How does a binder grip a surface where charged and nonpolar side chains sit side by side? This site on S-adenosylmethionine decarboxylase proenzyme from Alphaproteobacteria mixes acids, bases and hydrocarbon groups across helices, strands and loops, and covering any charge means displacing the water around it. All structures and outcomes here come from computation, not from experiment.

Target sequence: MVRNGVHCAGVHLIVDVYDGDRLDDIEHIESTLRACVEAAGATLLHIHLHRFQPTGVSGVAVLAESHISIHTWPEARYAALDVFMCGNAEPDACIPILRKAFSARRIAVSELLRGQGT

The binder is a 118-residue nanobody, starting from: QGQLVESGGGLVQPGGSLRLSCADAGDIGRDSANAWYRQAPGKERELVARIGVLGYTKYADFVKGRFTISRDNAKSTLYLQMNSLKPEDTAMYYCARRDILDGYKTYWGQGTRVTVSA

Backbone model:
């Protein structure tokens, strides 16, 4: 694929959600990841979420186009996500979905182009 | 609800250049992705270039480095610079906006005609 004029295997967005809500709501988190997959035009293969004690959720959506992962710290109102996609998927479409779903005051995004030159 | 209005089409000789513009008067404050599509007579509408929410670009394979999509958010304007035009590029060109939070609804302009004479 070519991204901003660079040949690469895939796009990896490192996403930090700050001041977020509903970060311990495992059903909401699953629905949010499914909406991200649809918005990005990716194909969901499997999704698994794990609830921690006393709080927090970790999970992975496995895609034909790679994956989305999440880990939440509800007590800190923070979530860390990886959005890794290849092919025709649009990973940055996930960002508005995440902002709305978690009512985030701030989202920080770092982009890594994986497999440059391949 | 803004309206997308394309301009810049016309008749050009093979090897020539055109710059298409698309004004989107209602786009301020939205989390949107933008694209150029084209449709030749008797064919389905096809993606030419896409620019994502975060500004990352993607091109159809047939572009082969000849076209450049860009966006000026301050002017709510989308551009397509088309160089080294070929008769096969003859089509109606449409700009599109996909509102991620509005059910991924796509808004289309009325199109601008590009004719590359053989």

Numbering runs sequentially along each chain, not by an antibody scheme, and CDR1 to CDR3 are the nanobody's binding loops. Each mutant is made from, and compared with, the best design so far, called the reference.

Binder Ala33, in CDR1, only grazes target Glu90. What does Ala33Ser do?

Result: The modelled interaction gets stronger, and this mutant becomes the reference. Ser33 forms a hydrogen bond with Glu90. The hydroxyl probably gives the carboxylate a partner while adding very little bulk.

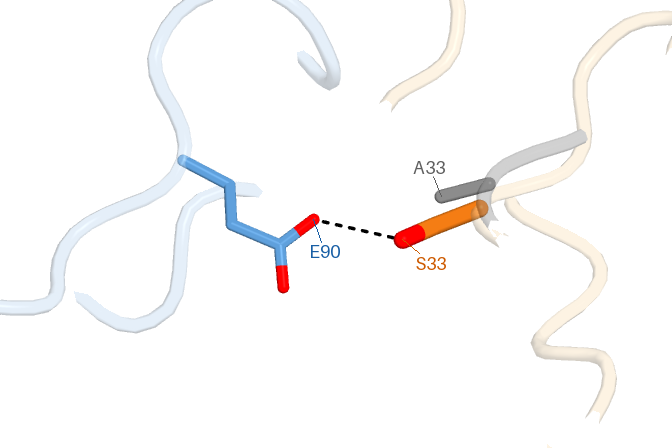
Ala33Ser beside target Glu90, with the old side chain gray, the new one orange and the target's residues blue. Dashes in these pictures mark polar contacts in a single prediction; the text goes by what most predictions agree on, which may be fewer bonds.

Binder Gly52, in CDR2, makes faint contact with target Asp92. How does Gly52Glu fare?

Result: It is predicted to be very harmful, and glycine stays. The binder can no longer be placed on the target with confidence. A side chain may crowd this spot, and repulsion from target Glu90 and Asp92 could add to the cost.

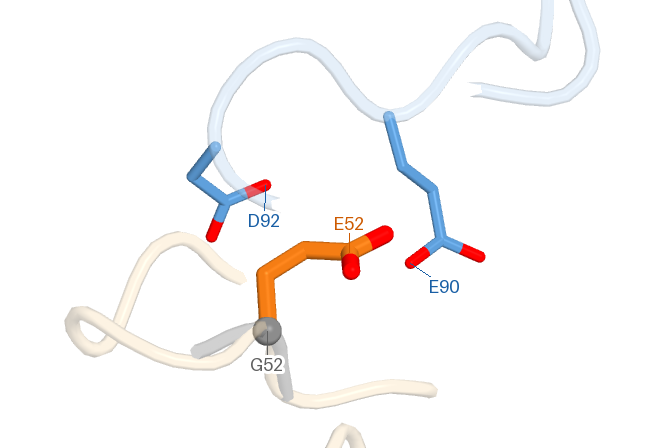
Gly52Glu laid onto the earlier design's pose, with target Glu90 and Asp92.

In CDR2, binder Tyr56 rests against target Arg3, Asp92 and Glu111. What follows from Tyr56Leu?

Result: The mutant is predicted to bind more tightly, so Leu56 joins Ser33 in the reference. Leucine keeps the contacts with Arg3 and Asp92. A compact nonpolar group may fit between them more comfortably than a ring, though the contacts alone do not explain the gain.

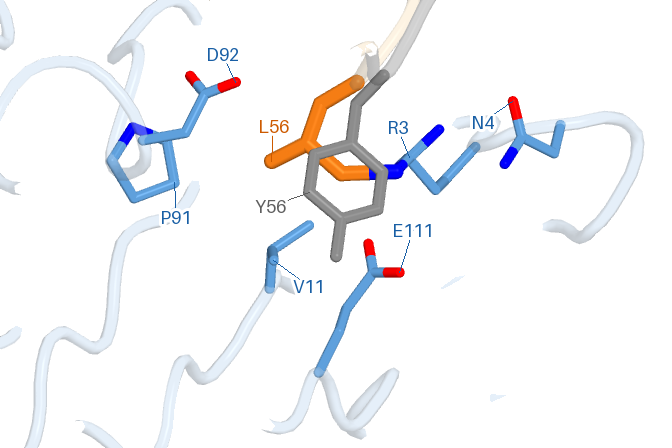
Tyr56Leu among target residues including Arg3, Asp92 and Glu111.

Binder Leu54, also in CDR2, nestles against target Asp92, Ile95 and Val109 while its backbone hydrogen-bonds to Asp92. What is the effect of Leu54Trp?

Result: The mutation is predicted to diminish binding sharply and is dropped. No reliable binding arrangement emerges. The double ring is probably too large for leucine's space, and could push the backbone away from Asp92.

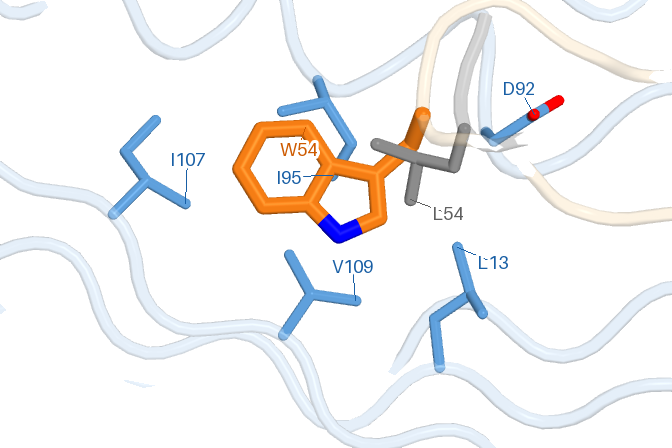
Leu54Trp with target Leu13, Asp92, Ile95, Ile107 and Val109.

Binder Leu56 now lies against target Arg3 and Asp92. What happens with the polar ring of Leu56His?

Result: The modelled interaction gets much weaker, so leucine is kept. His56 touches and hydrogen-bonds to target Arg3 and Glu111. Elsewhere, however, binder Ser33 loses its bond to target Glu90, binder Arg50 loses its bond to the backbone of target Asn88, and binder Lys58 stops resting on Asn88. Satisfying histidine may shift the binder, costing more than the new bonds return.

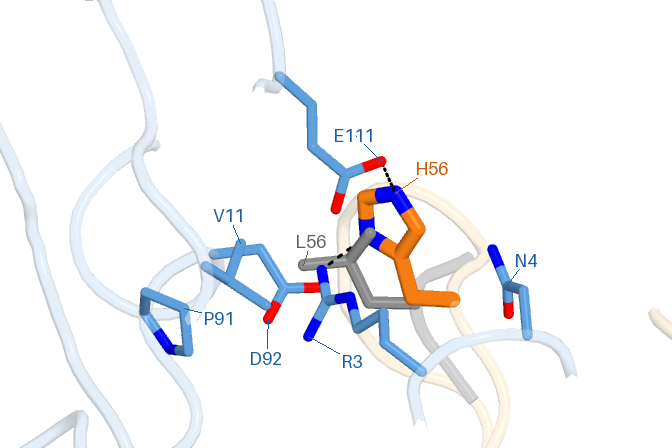
Leu56His and nearby target residues, including Arg3, Asp92 and Glu111.

Binder Gly52 just brushes target Glu90 and Asp92 in the reference. Does the single methyl group added by Gly52Ala matter?

Result: It is expected to hurt badly, and the reference stands. The binder's position becomes uncertain. Since alanine is uncharged, the likely cause is lack of room, or a backbone shape that only glycine adopts easily.

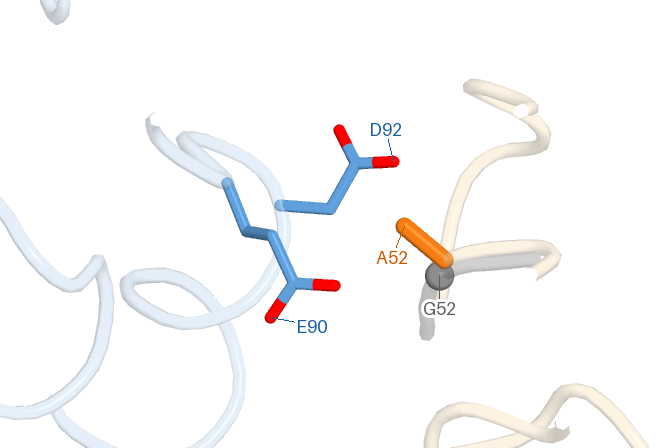
Gly52Ala next to target Glu90 and Asp92.

Binder Leu54 touches the target's acidic Asp92 as well as Ile95 and Val109. How does the positive charge of Leu54Arg play out?

Result: This mutant is predicted to bind far more weakly and is set aside. It yields no trustworthy model of the complex. Any attraction to Asp92 is probably outweighed by forcing a long, charged side chain against two nonpolar ones.

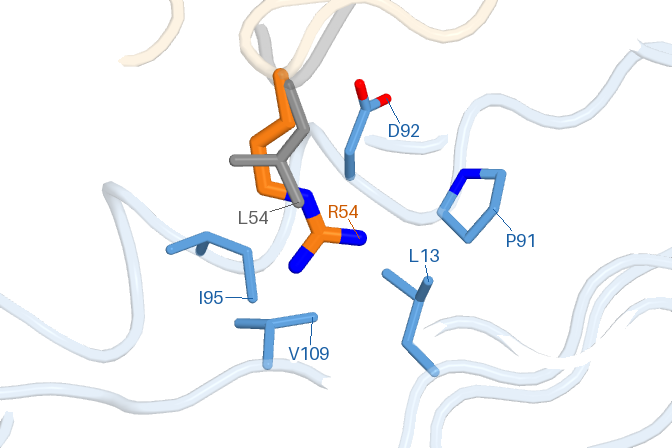
Leu54Arg overlaid on the earlier design's pose, near target Asp92, Ile95 and Val109.

What about Leu54Tyr, which puts a single aromatic ring where the binder's leucine meets target Asp92, Ile95 and Val109?

Result: The mutation is predicted to be very harmful, leaving the reference unchanged. Its contacts cannot be assigned reliably. Taken with tryptophan and arginine, tyrosine suggests a recess suited to a modest, branched hydrocarbon.

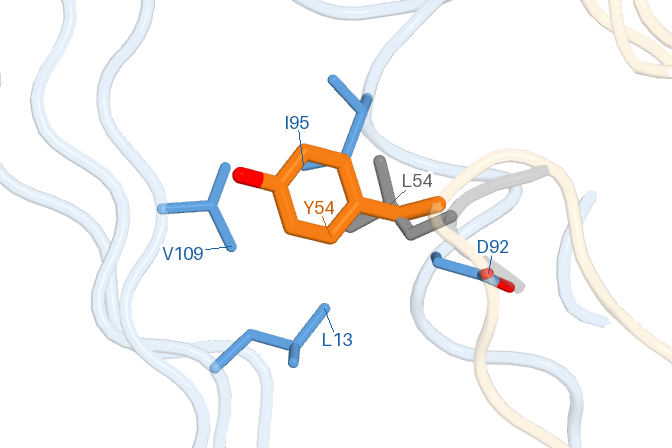
Leu54Tyr with target Leu13, Asp92, Ile95 and Val109.

Binder Arg50, in CDR2, lies along target Glu90, forms a salt bridge with it, and hydrogen-bonds to the backbone of target Asn88 and Ala89. What does Arg50Leu do?

Result: The modelled interaction gets far weaker, and arginine stays. Leu50 still touches Glu90 but makes none of those polar bonds. Binder Lys58 trades its hydrogen bond to Asn88 for bonds to the backbone of Asn88 and Ala89. That apparently cannot replace an arginine that both holds the loop and pairs with its charge.

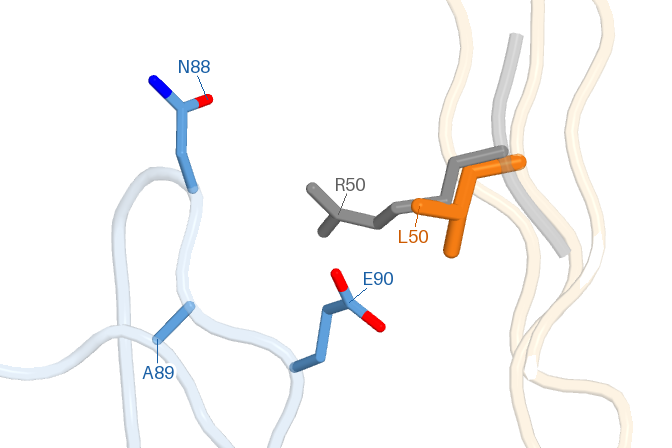
Arg50Leu beside target Asn88, Ala89 and Glu90.

Binder Leu101, in CDR3, sits on Pro96, Ile97 and Lys100 of a target helix. How does Leu101Phe compare?

Result: It is expected to hurt and is not kept. Phe101 touches the same three residues, and binder Tyr59 gains a backbone-to-backbone hydrogen bond with target Val2. Lost are binder Val53's contact with target Asp92, binder Lys58's with target Asn88, and binder Tyr104's hydrogen bond to the backbone of target Ala35. The larger ring may tilt the binder.

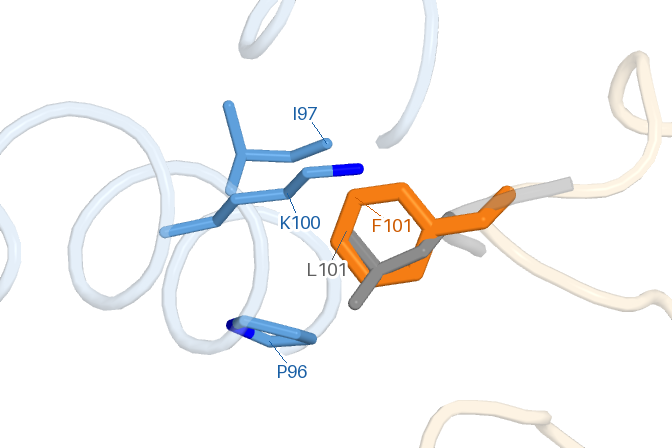
Leu101Phe with target Pro96, Ile97 and Lys100.

In CDR2, binder Val53 leans on target Asp92 and Pro96, and its backbone hydrogen-bonds to Asp92. What comes of Val53Glu?

Result: The mutation is predicted to diminish binding greatly, so valine remains. No dependable placement is found for the binder. A carboxylate here would plausibly repel Asp92 and make a poor neighbor for proline's nonpolar ring.

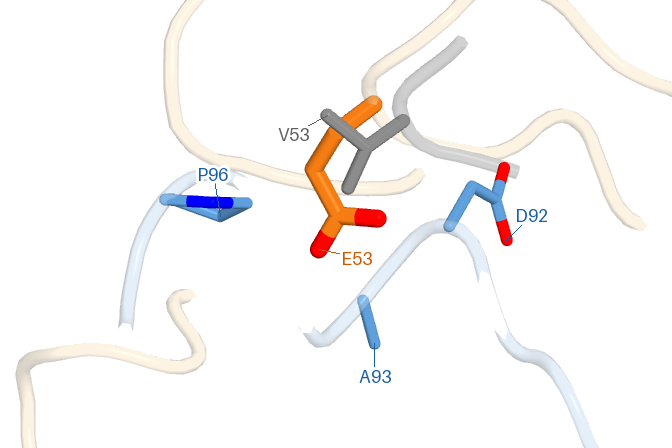
Val53Glu near target Asp92, Ala93 and Pro96.

Histidine can donate hydrogen bonds to acids such as target Glu90 and Asp92, which binder Gly52 lightly touches. How does Gly52His fare?

Result: The mutant is predicted to bind much more weakly and is discarded. Its position on the target is unresolved. Acidic, small nonpolar and polar aromatic replacements all fare alike, which points to space or backbone shape as the constraint.

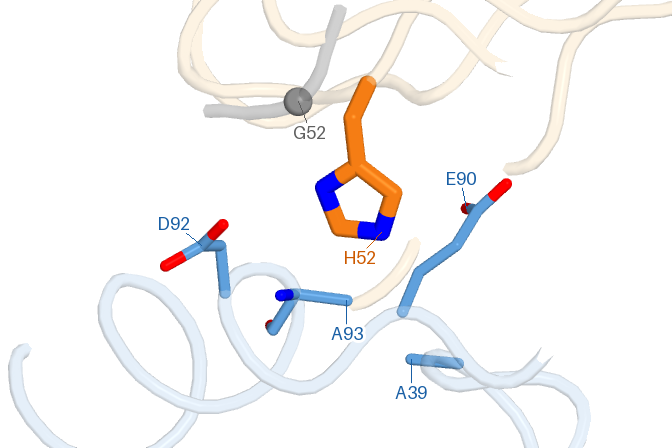
Gly52His with target Ala39, Glu90, Asp92 and Ala93.

Binder Leu101 contacts the target's positively charged Lys100 along with Pro96 and Ile97. What happens when Leu101Asp brings in an acid?

Result: The modelled interaction gets weaker, and leucine is retained. Asp101 scarcely reaches Lys100 and leaves Pro96 and Ile97. Binder Lys58 also loses its contact with target Asn88, and binder Tyr104 its bond to target Ala35. Together with phenylalanine, this suggests that both leucine's shape and its nonpolar character suit the helix.

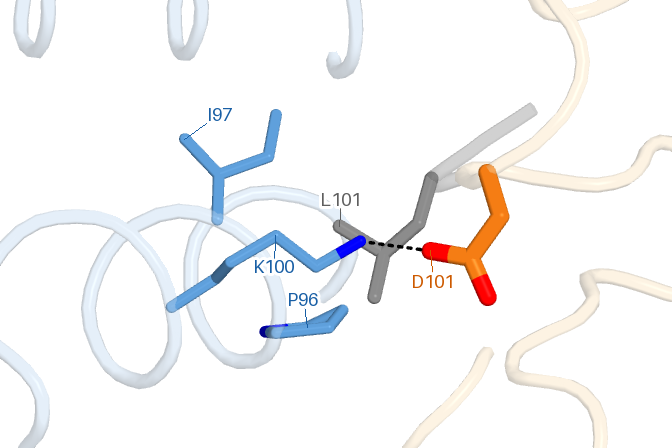
Leu101Asp beside target Pro96, Ile97 and Lys100.

Binder Arg98, in CDR3, forms a salt bridge with target Glu90 and a hydrogen bond to the backbone of target Ala39. What is the effect of Arg98Glu?

Result: Reversing the charge is expected to hurt severely, and the reference holds. The complex cannot be modelled with any assurance. Glutamate probably turns attraction to Glu90 into repulsion, and it cannot donate arginine's hydrogen bond.

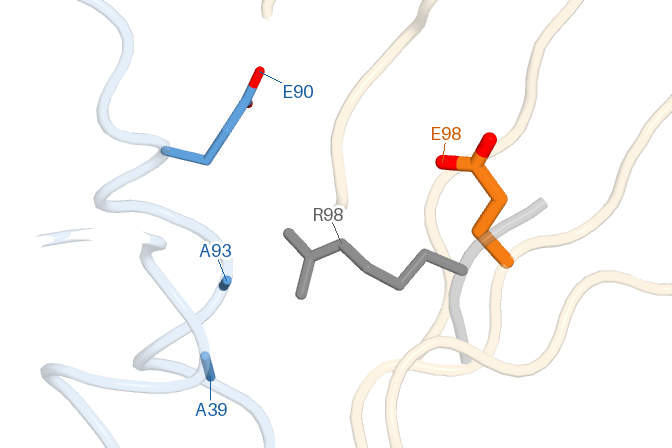
Arg98Glu with target Ala39, Glu90 and Ala93.

Binder Tyr104, in CDR3, covers target Glu38, Ala39 and Ile97 and hydrogen-bonds to the backbone of target Ala35. What does Tyr104Gly do?

Result: It is predicted to boost binding, and Gly104 enters the reference alongside Ser33 and Leu56. Glycine makes no lasting contact with the target, so contacts do not explain the gain. Removing the ring may let CDR3 settle with less strain.

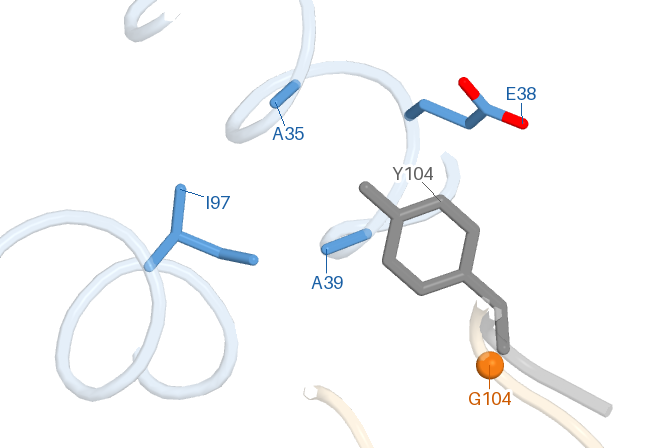
Tyr104Gly with target Ala35, Glu38, Ala39 and Ile97.

Binder Leu54 still meets target Asp92, Ile95 and Val109, with its backbone bonded to Asp92. How does Leu54Arg behave with Gly104 in place?

Result: Once again it is predicted to be very harmful, and it is not adopted. No convincing bound arrangement appears. The mismatch in size and charge seems to be local, beyond the reach of the change in CDR3.

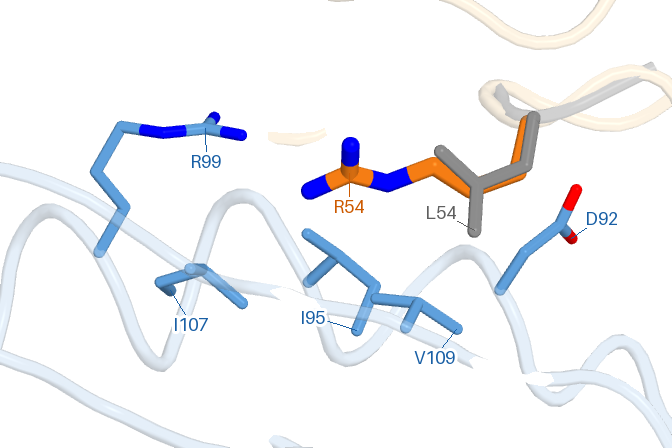
Leu54Arg placed on the earlier design's pose, with target Asp92, Ile95, Arg99, Ile107 and Val109.

The best design overall carries Ala33Ser, Tyr56Leu and Tyr104Gly. It is predicted to bind much more tightly than the starting design, with moderate confidence in the modelled interface.

Its sequence is: QGQLVESGGGLVQPGGSLRLSCADAGDIGRDSSNAWYRQAPGKERELVARIGVLGLTKYADFVKGRFTISRDNAKSTLYLQMNSLKPEDTAMYYCARRDILDGGKTYWGQGTRVTVSA

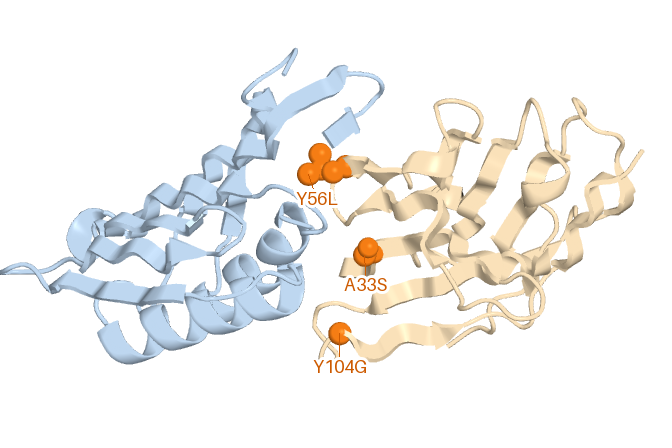
The whole final complex, with the target pale blue, the binder pale orange and the side chains that differ from the start as orange spheres.

So what does this target want from a binder? Around target Glu90, the predictions favor positive charges and hydrogen-bond donors: arginines at binder positions 50 and 98, supported by serine at 33. At target Asp92, they favor a close approach by the CDR2 backbone, with binder Gly52 leaving room and Val53 and Leu54 supplying backbone hydrogen bonds.

Elsewhere they favor medium-sized, branched nonpolar side chains: binder Leu54 against target Ile95 and Val109, binder Leu56 beside target Arg3, and binder Leu101 on target Pro96 and Ile97. Binder Ile100 shares that helix face and binder Asp31 pairs with target Arg99, though no mutant tests either. At binder position 104, glycine is preferred to tyrosine despite giving up its contacts.

The predictions argue against any side chain at binder position 52, large or charged replacements at 54, histidine at 56, leucine at 50, phenylalanine at 101, and acids at 53, 98 or 101. A new contact seems worthwhile only if the network around target Glu90 and Asp92 survives it.